# Editing a nanobody against a Sphingomonas DUF6916 protein

The target is a DUF6916 domain-containing protein from Sphingomonas.

Target sequence: MTDTQPLPRQIKIEEFLPLVDKTFEVHCDPRNVHLTLIKAIPGRQRAFDDRPPFTLIFHSTPDILLVDGLYVMKSAGFGPDSIFIAPTVAAPGAAPGYYYQAVFN

Starting nanobody (the binder), numbered sequentially rather than by an antibody scheme: QVQLQESGGGLVQAGGSLRLSCAAAGRISSINVFGWFRQAPGKEREFVGTMKWSSGRAYYADSVKGRFIISRDNAKNTVYLQMNSLKPEDTAVYYCAANKGDIVGEGEFDYWGQGTQVTVSS

Predicted complex (target, then binder):
Amino acid sequence: MTDTQPLPRQIKIEEFLPLVDKTFEVHCDPRNVHLTLIKAIPGRQRAFDDRPPFTLIFHSTPDILLVDGLYVMKSAGFGPDSIFIAPTVAAPGAAPGYYYQAVFN
Amino acid sequence: QVQLQESGGGLVQAGGSLRLSCAAAGRISSINVFGWFRQAPGKEREFVGTMKWSSGRAYYADSVKGRFIISRDNAKNTVYLQMNSLKPEDTAVYYCAANKGDIVGEGEFDYWGQGTQVTVSS
């Protein structure tokens, strides 16, 4: 009898599309914080990829700056799952605060 | 406990360069993030930049982006601030800071150095 381990779950852009403009709880030290998902951006499709690549952009209010890291994140219908995010540049004219990207290749 | 010691401050002409050092001692294995701040006389303390210690990834305030570079030497437990293209408005006391946690907004750092003066003359 072969003991088969389940494959790790593949996180797909479709899980985030309904969550654009919704809040994610981010588990971090010393307290949990909230980020808003503002964009889910499909990447260039590569031939034979099982999962198309994509990028998420999150936003925090100016009082919160998270360093890059792997954080457990959850929202309605998503997670808890670990997502690596890192601070990134804001688009011109963007609302005050900090912006973060998560890149899924 | 962690102790931070800045060095390398001084007088420099506008357009010049200066490198600050921040040596860390004590329970440094608990430190997640290092930061640089500055304060000019009569002004509020201003964020300059942060660096995640484990990755070396840095994030900068807009006022210094492209001119200042944060780096590290793991073997010496030292963080650097390379300041290039200096302007008179960069004149301030520069502080090194260190934090155990992931959140660094509003200057929430656990440990602070004593500061080092940088003066940029025209």
């Amino acid at each position: 009898m072969t003991d088969t381990q389940p494959l790790p779950r593949q996180i797909k852009i479709e899980e985030f599309l309904p969550l654009v403009d919704k809040t994610f709880e981010v588990h971090c030290d010393p307290r949990n914080v909230h980020l808003t998902l503002i964009k889910a951006i499909p990447g260039r499709q590569r031939a034979f990829d099982d999962r198309p690549p994509f990028t998420l952009i999150f936003h925090s209010t100016p009082d919160i700056l998270l360093v890059d890291g792997l954080y457990v994140m959850k929202s309605a219908g998503f997670g808890p799952d670990s997502i690596f995010i890192a601070p990134t540049v804001a688009a011109p004219g963007a609302a005050p605060g900090y912006y973060y990207q998560a890149v899924f290749n | 406990q962690v102790q931070l010691q800045e060095s390398g401050g001084g007088l420099v002409q506008a357009g010049g360069s200066l490198r600050l050092s921040c040596a860390a001692a004590g329970r440094i294995s608990s430190i997640n993030v290092f930061g640089w701040f500055r304060q000019a006389p009569g002004k509020e303390r201003e964020f300059v930049g942060t660096m995640k210690w484990s990755s070396g990834r840095a994030y900068y305030a807009d006022s210094v982006k492209g001119r200042f570079i944060i780096s590290r030497d793991n073997a010496k437990n030292t963080v650097y601030l390379q300041m290039n293209s200096l302007k008179p408005e960069d004149t301030a006391v520069y502080y090194c800071a260190a934090n155990k946690g992931d959140i660094v907004g509003e200057g929430e750092f656990d440990y602070w150095g004593q500061g080092t003066q940088v003066t940029v003359s025209s």

All structures and outcomes here are computed predictions, and none has been tested by experiment.

## Lys100Leu

Lys100, in the binder's CDR3 loop, only grazes target Asp29. Under Lys100Leu, predicted affinity falls sharply, and the starting design remains the parent. The mutant has no reliable docked position. So light a contact hardly explains the loss, though the lysine may complement the aspartate's charge or support the loop's shape.

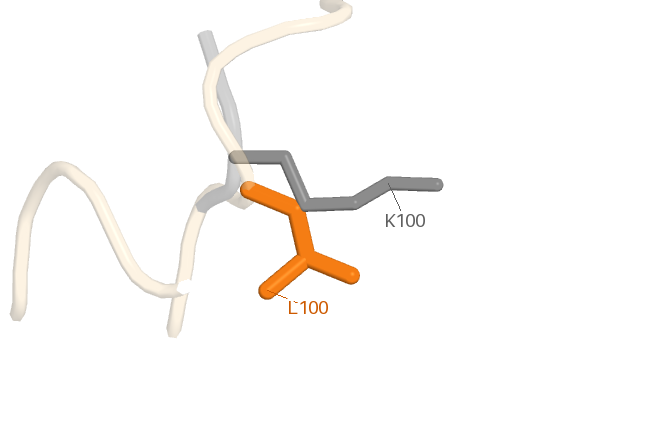
Lys100Leu overlaid on the parent's pose, with the old side chain gray and the new one orange; target residues, blue in the close-ups, are too distant to appear here. Throughout, dashed lines are the polar contacts of just the one model drawn; the text counts only contacts that most of the models share.

## Lys52Val

In CDR2, binder Lys52 lies against target Val67 and Asp68 and hydrogen-bonds to the Asp68 backbone. Upon Lys52Val, the complex is predicted to form far less readily, so the parent stays. No convincing arrangement of the two proteins emerges. Valine is short and has no side-chain donor, so it probably can neither reach this loop nor replace the bond.

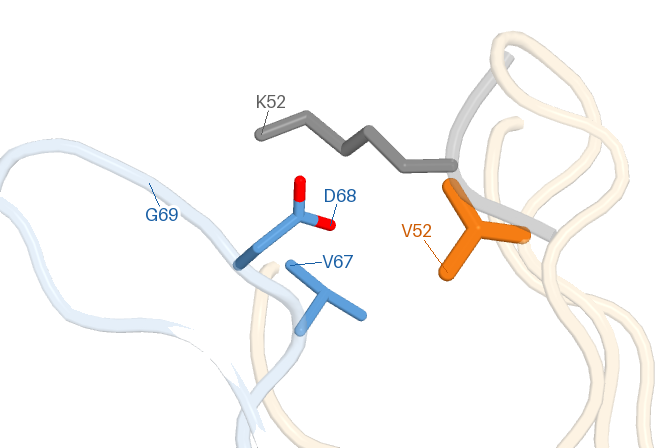
Lys52Val with target Val67, Asp68 and Gly69.

## Gly105Leu

Binder Gly105, in CDR3, makes only faint contact with target Leu65. The Gly105Leu mutant is predicted to engage the target more strongly than the parent does, and it becomes the new parent. The leucine rests against target Asp63 and Ile64. It likely fills space that glycine leaves empty, burying nonpolar surface, and it may also stiffen CDR3.

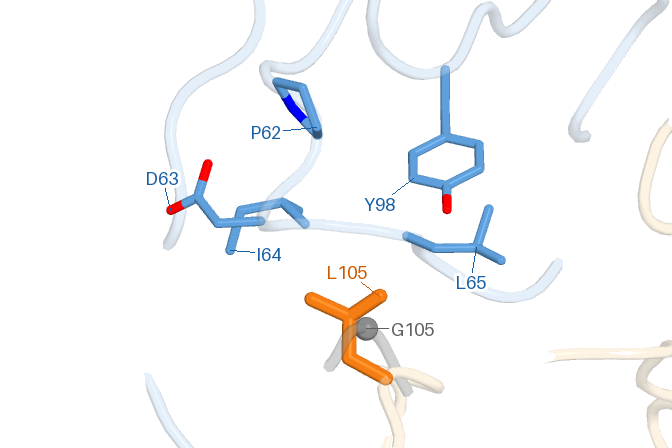
Gly105Leu with target Pro62, Asp63, Ile64, Leu65 and Tyr98.

## Ile103Thr

Ile103, also in the binder's CDR3, nestles against target Pro30, Arg31 and Val33. The binder is changed by Ile103Thr, and what follows is a severe impairment of predicted binding. The edit is dropped, and the mutant's placement on the target is uncertain. Threonine keeps the branched shape but is smaller and polar, which suggests that this patch needs isoleucine's hydrocarbon bulk.

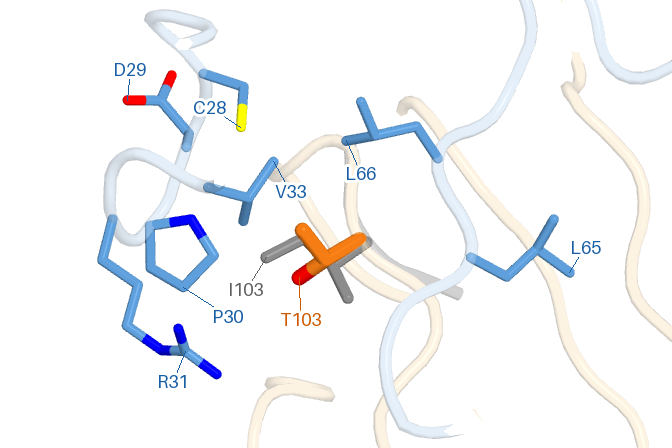
Ile103Thr with target Cys28 through Arg31, Val33, Leu65 and Leu66.

## Asp102Phe

Binder Asp102, in CDR3, touches target Cys28 and Tyr71. Its backbone hydrogen-bonds to the backbones of target Asp29 and Val67, and its side chain also bonds to the Asp29 backbone. Set against the parent, Asp102Phe is far inferior in predicted binding and is discarded. It finds no well-defined docking. A phenyl ring cannot make the side-chain bond and probably crowds the junction between two target loops.

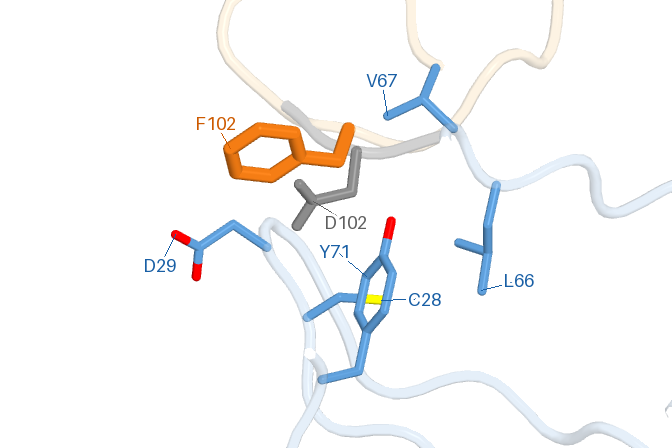
Asp102Phe with target Cys28, Asp29, Leu66, Val67 and Tyr71.

## Val104Trp

The binder's CDR3 residue Val104 lies against target Leu65, and their backbones share a hydrogen bond. Under Val104Trp, computed affinity drops steeply, and the parent is kept. The complex cannot be modelled with confidence. Backbone pairing holds two chains close together, so the large indole probably has nowhere to go without pushing them apart.

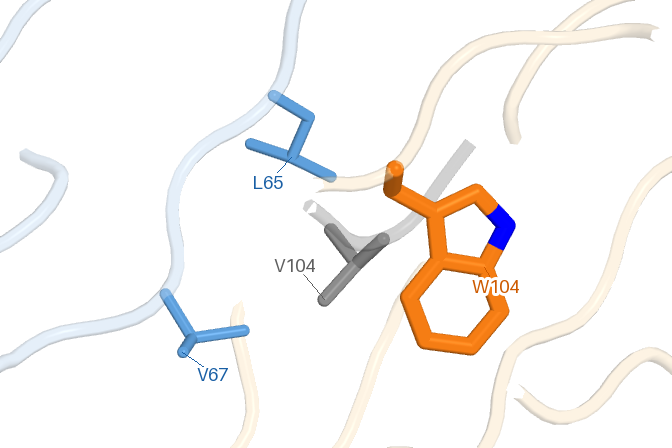
Val104Trp with target Leu65 and Val67.

## Ser55Thr

In the present parent, Ser55 of the binder's CDR2 just brushes target Asp68. Upon Ser55Thr, the complex is predicted to form about as readily as before, and the parent is unchanged. Threonine makes the same marginal contact. The hydroxyl is preserved, and the added methyl group seems to find nothing to grip or obstruct.

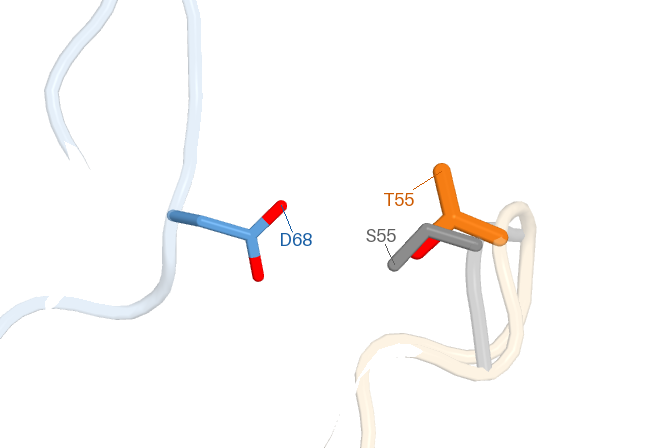
Ser55Thr with target Asp68.

## Asn32Ile

Binder Asn32, in CDR1, has only a glancing contact with target Val67. The Asn32Ile mutant is predicted to engage the target much more weakly than the parent does and is set aside. Its binding position is unresolved. The contacts do not explain this result, although asparagine may support a loop conformation that the branched isoleucine resists.

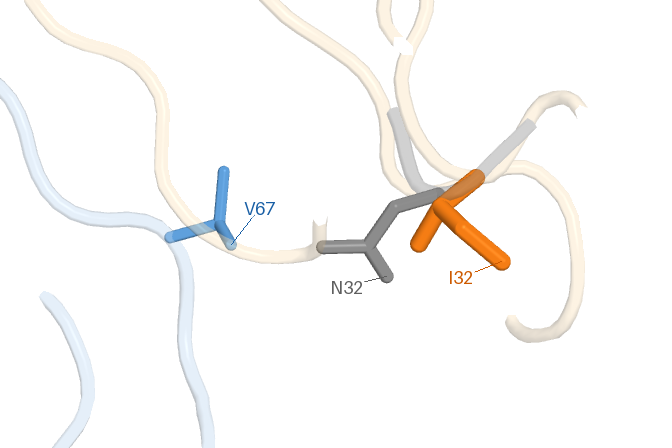
Asn32Ile with target Val67.

## Lys52Phe

The edit Lys52Phe puts a ring in place of the binder lysine that touches target Val67 and Asp68 and bonds to the Asp68 backbone. What follows is an impairment of predicted binding, so lysine stays. Phenylalanine touches both residues and adds target Pro87, but the hydrogen bond is gone. Elsewhere, binder Glu108 gains contact with target Pro30, while binder Arg57 and Leu105 lose target Asp68 and Asp63, respectively. Extra packing apparently cannot replace an amine beside this acidic loop.

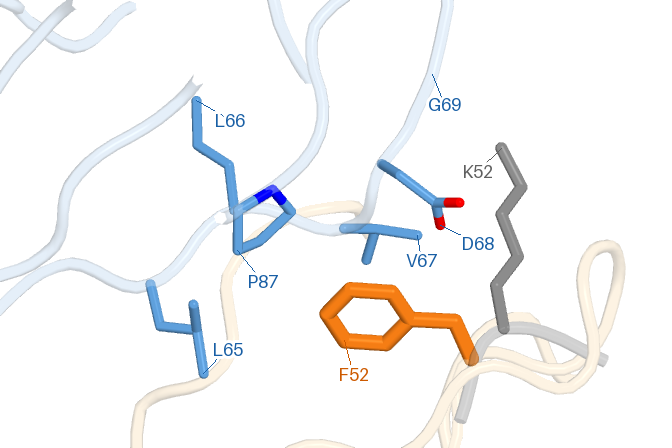
Lys52Phe with target Leu65 through Gly69 and Pro87.

## Tyr59Met

Binder Tyr59, in CDR2, sits against target Leu65, Pro87 and Tyr98. Compared with the parent, Tyr59Met shows inferior predicted binding and is not retained. Methionine keeps Leu65 and Pro87 and picks up target Leu66 and Val67, but loses Tyr98. A flat, rigid ring probably spans this hydrophobic patch better than a flexible chain does.

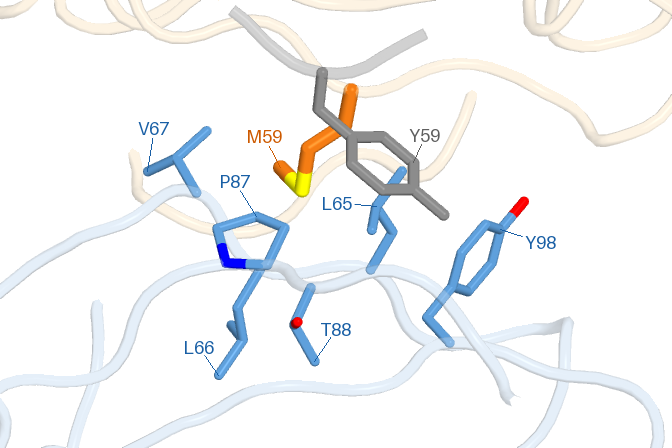
Tyr59Met with target Leu65, Leu66, Val67, Pro87, Thr88 and Tyr98.

## Val104Tyr

This edit returns to binder Val104, which touches target Leu65 and pairs with its backbone. Under Val104Tyr, predicted affinity goes down greatly, and the parent stands. No dependable model of the complex results. Tyrosine and tryptophan fare alike, which points to a size limit beside the backbone bond.

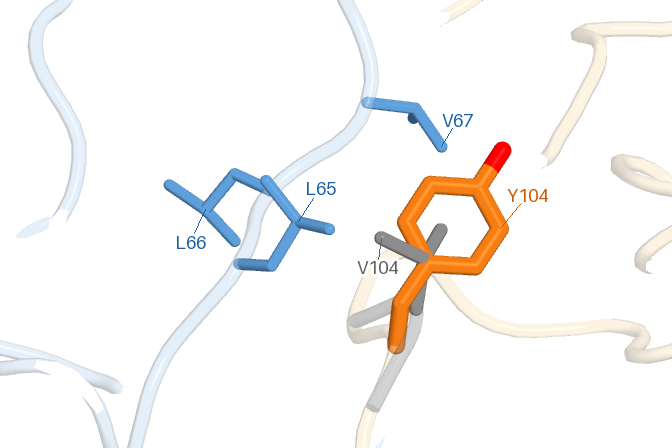
Val104Tyr with target Leu65, Leu66 and Val67.

## Asp102Asn

Here an amide replaces the carboxylate of binder Asp102, which touches target Cys28 and Tyr71 and bonds to the backbones of target Asp29 and Val67. Upon Asp102Asn, the complex is expected to form less readily, so aspartate stays. Asparagine retains the hydrogen bonds and the Tyr71 contact but loses Cys28. Binder Tyr59 also trades target Leu65 and Tyr98 for contact with Val67 and hydrogen bonds to Asp68. The charged carboxylate may be the better acceptor, though the change at Tyr59 could also contribute.

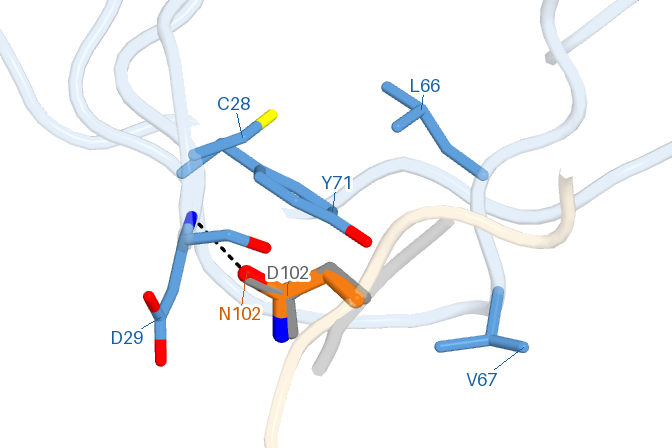
Asp102Asn with target Cys28, Asp29, Leu66, Val67 and Tyr71.

## Arg57Tyr

Binder Arg57, in CDR2, lies against target Asp68. The Arg57Tyr mutant is predicted to engage the target far more strongly than the parent does, and it takes over as parent, carrying Leu105 with it. Tyrosine keeps the Asp68 contact, extends onto target Ala86 and Pro87, and hydrogen-bonds to the Pro87 backbone. Binder framework residue Lys65 now touches target Val89 too. The gain likely comes from a ring that covers nonpolar strand residues while its hydroxyl finds a backbone partner.

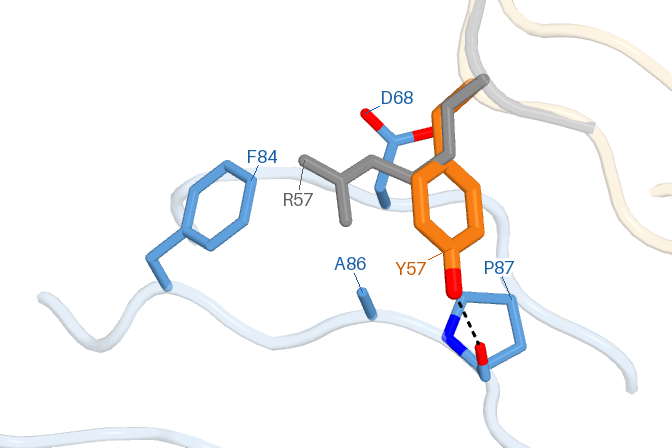
Arg57Tyr with target Asp68, Phe84, Ala86 and Pro87.

## Asp102Ile

In the new parent, binder Asp102 still touches target Cys28 and Tyr71 and bonds to the backbones of target Asp29 and Val67. The binder is changed by Asp102Ile, with a major impairment of predicted binding, and the edit is rejected. The mutant settles into no trustworthy pose. Isoleucine is smaller than phenylalanine yet is also very costly, so the missing polar group probably matters as well as shape.

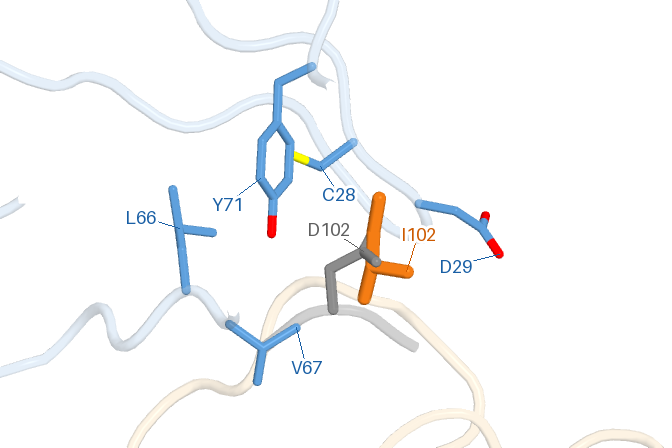
Asp102Ile with target Cys28, Asp29, Leu66, Val67 and Tyr71.

## Gly101Lys

Binder Gly101, in CDR3, scarcely meets target Asp29. When Gly101Lys is set against the parent, its predicted binding is inferior, and glycine is kept. The lysine lies against target Asp29 and Pro30, and binder Ile103 gains contact with target Cys28. These additions do not account for the decline. Glycine may permit a backbone geometry that helps position the binder's Asp102.

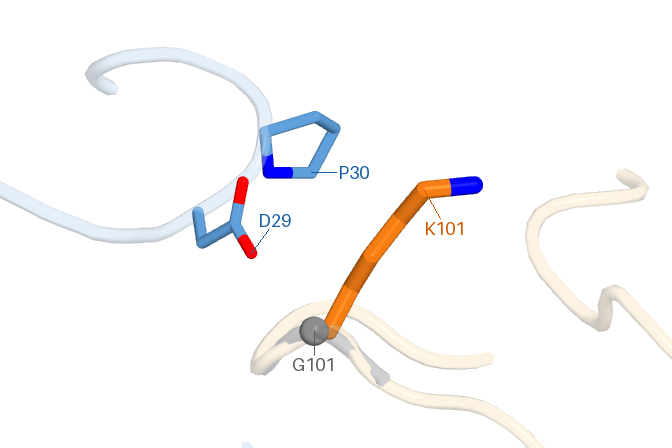
Gly101Lys with target Asp29 and Pro30.

## Val104Ala

In this parent, binder Val104 touches target Leu65 and Val67 and pairs with the Leu65 backbone. Under Val104Ala, predicted affinity goes up, and the mutant becomes the parent. Alanine gives up Val67 but preserves both the Leu65 contact and the backbone bond. Taken with the two aromatic mutants, this suggests a cramped site where a methyl group lets the chains meet more comfortably.

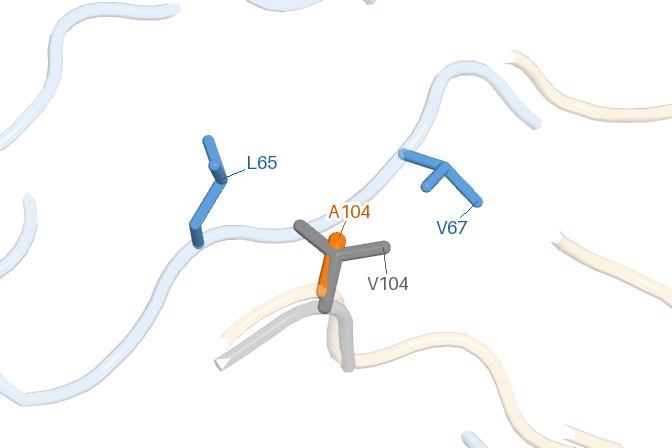
Val104Ala with target Leu65 and Val67.

## Tyr57Arg

Binder Tyr57 covers target Asp68, Ala86 and Pro87 and bonds to the Pro87 backbone. Upon Tyr57Arg, which restores the original residue, the complex is predicted to form less readily, so tyrosine stays. Arginine touches target Asp68 and Phe84 but loses Ala86, Pro87 and the bond, while binder Lys65 parts from target Val89. The reversal supports the inference that ring and hydroxyl serve better here than a positive charge.

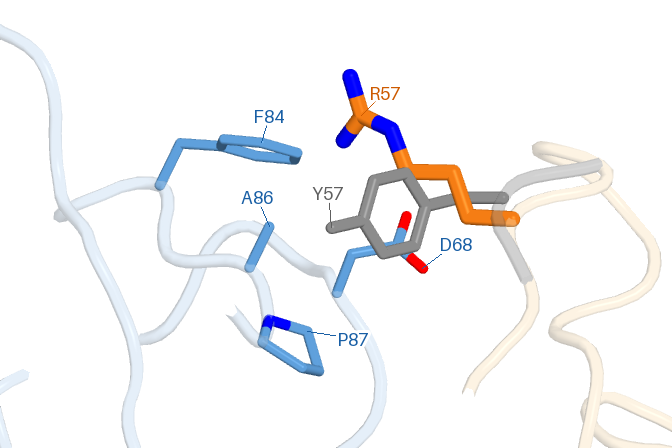
Tyr57Arg with target Asp68, Phe84, Ala86 and Pro87.

## Lys52Tyr

Binder Lys52 continues to touch target Val67 and Asp68 and to bond with the Asp68 backbone. The Lys52Tyr mutant is predicted to engage the target far less strongly than the parent does and is not carried forward. Its docking remains undetermined. Tyrosine can donate a hydrogen bond, but its rigid ring probably misplaces the donor, and like valine and phenylalanine it lacks lysine's charge.

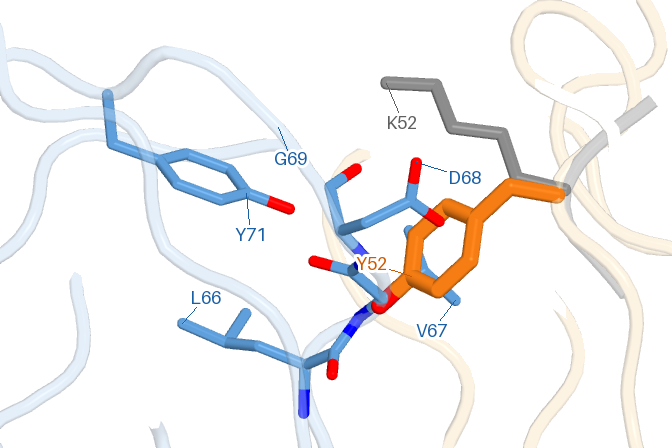
Lys52Tyr overlaid on the parent's pose, with target Leu66 through Gly69 and Tyr71.

## Tyr59Arg

The edit Tyr59Arg replaces the binder ring that rests on target Leu65, Pro87 and Tyr98. What follows is impaired binding in the prediction, and the parent is retained. Arginine keeps those contacts and adds a hydrogen bond to the backbone of target Tyr99, while binder Ile103 gains target Val33. However, binder Tyr57 loses its bond to Pro87, and binder Lys65 and Leu105 lose target Val89 and Tyr98, respectively. As with methionine, a flexible chain seems a poorer fit, and here it appears to unsettle neighboring contacts.

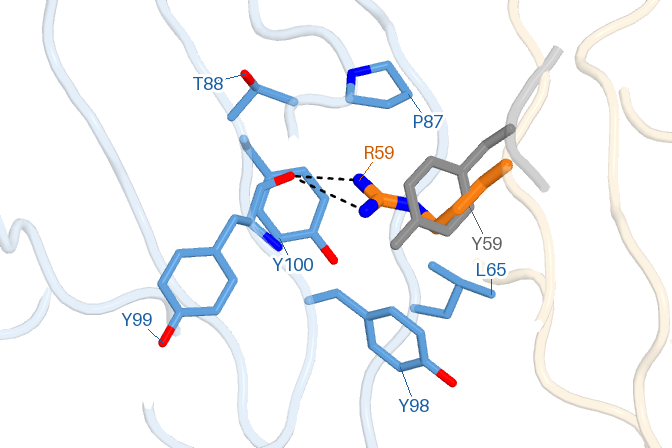
Tyr59Arg with target Leu65, Pro87, Thr88, Tyr98, Tyr99 and Tyr100.

## What the target asks of a binder

The best design combines Arg57Tyr, Val104Ala and Gly105Leu. It is predicted to bind far better than the starting nanobody, and its interface is modelled with confidence.

Final sequence: QVQLQESGGGLVQAGGSLRLSCAAAGRISSINVFGWFRQAPGKEREFVGTMKWSSGYAYYADSVKGRFIISRDNAKNTVYLQMNSLKPEDTAVYYCAANKGDIALEGEFDYWGQGTQVTVSS

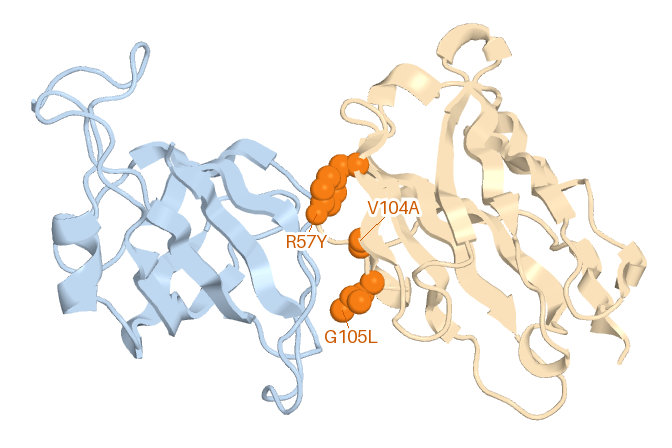
The final complex, with the target pale blue, the binder pale orange and the side chains that differ from the start as orange spheres.

The binder's CDR2 and CDR3 carry most of the interface, meeting around the target loop from Asp63 to Asp68. In CDR2, the predictions favor lysine at 52, for its reach to the target's Asp68 backbone, and tyrosines at 57 and 59, whose rings flank target Pro87. Either serine or threonine serves at 55.

In CDR3, they favor aspartate at 102 to bridge two target loops, hydrophobic isoleucine at 103 against target Pro30 and Arg31, and a small alanine at 104 beside the backbone bond to target Leu65. Leucine suits 105, where it finally touches target Asp63, Ile64, Leu65 and Tyr98. Binder Val33 and Phe47 pack against target Val67 and Leu65, respectively, and binder Glu108 forms a salt bridge with target Arg31, though no mutant tests these positions.

The predictions disfavor hydrophobic replacements at binder positions 52 and 102, aromatic bulk at 104, a smaller polar residue at 103, and flexible chains in place of either tyrosine. They also favor leaving binder Asn32, Lys100 and Gly101 alone, since a residue with little target contact can still be costly to change.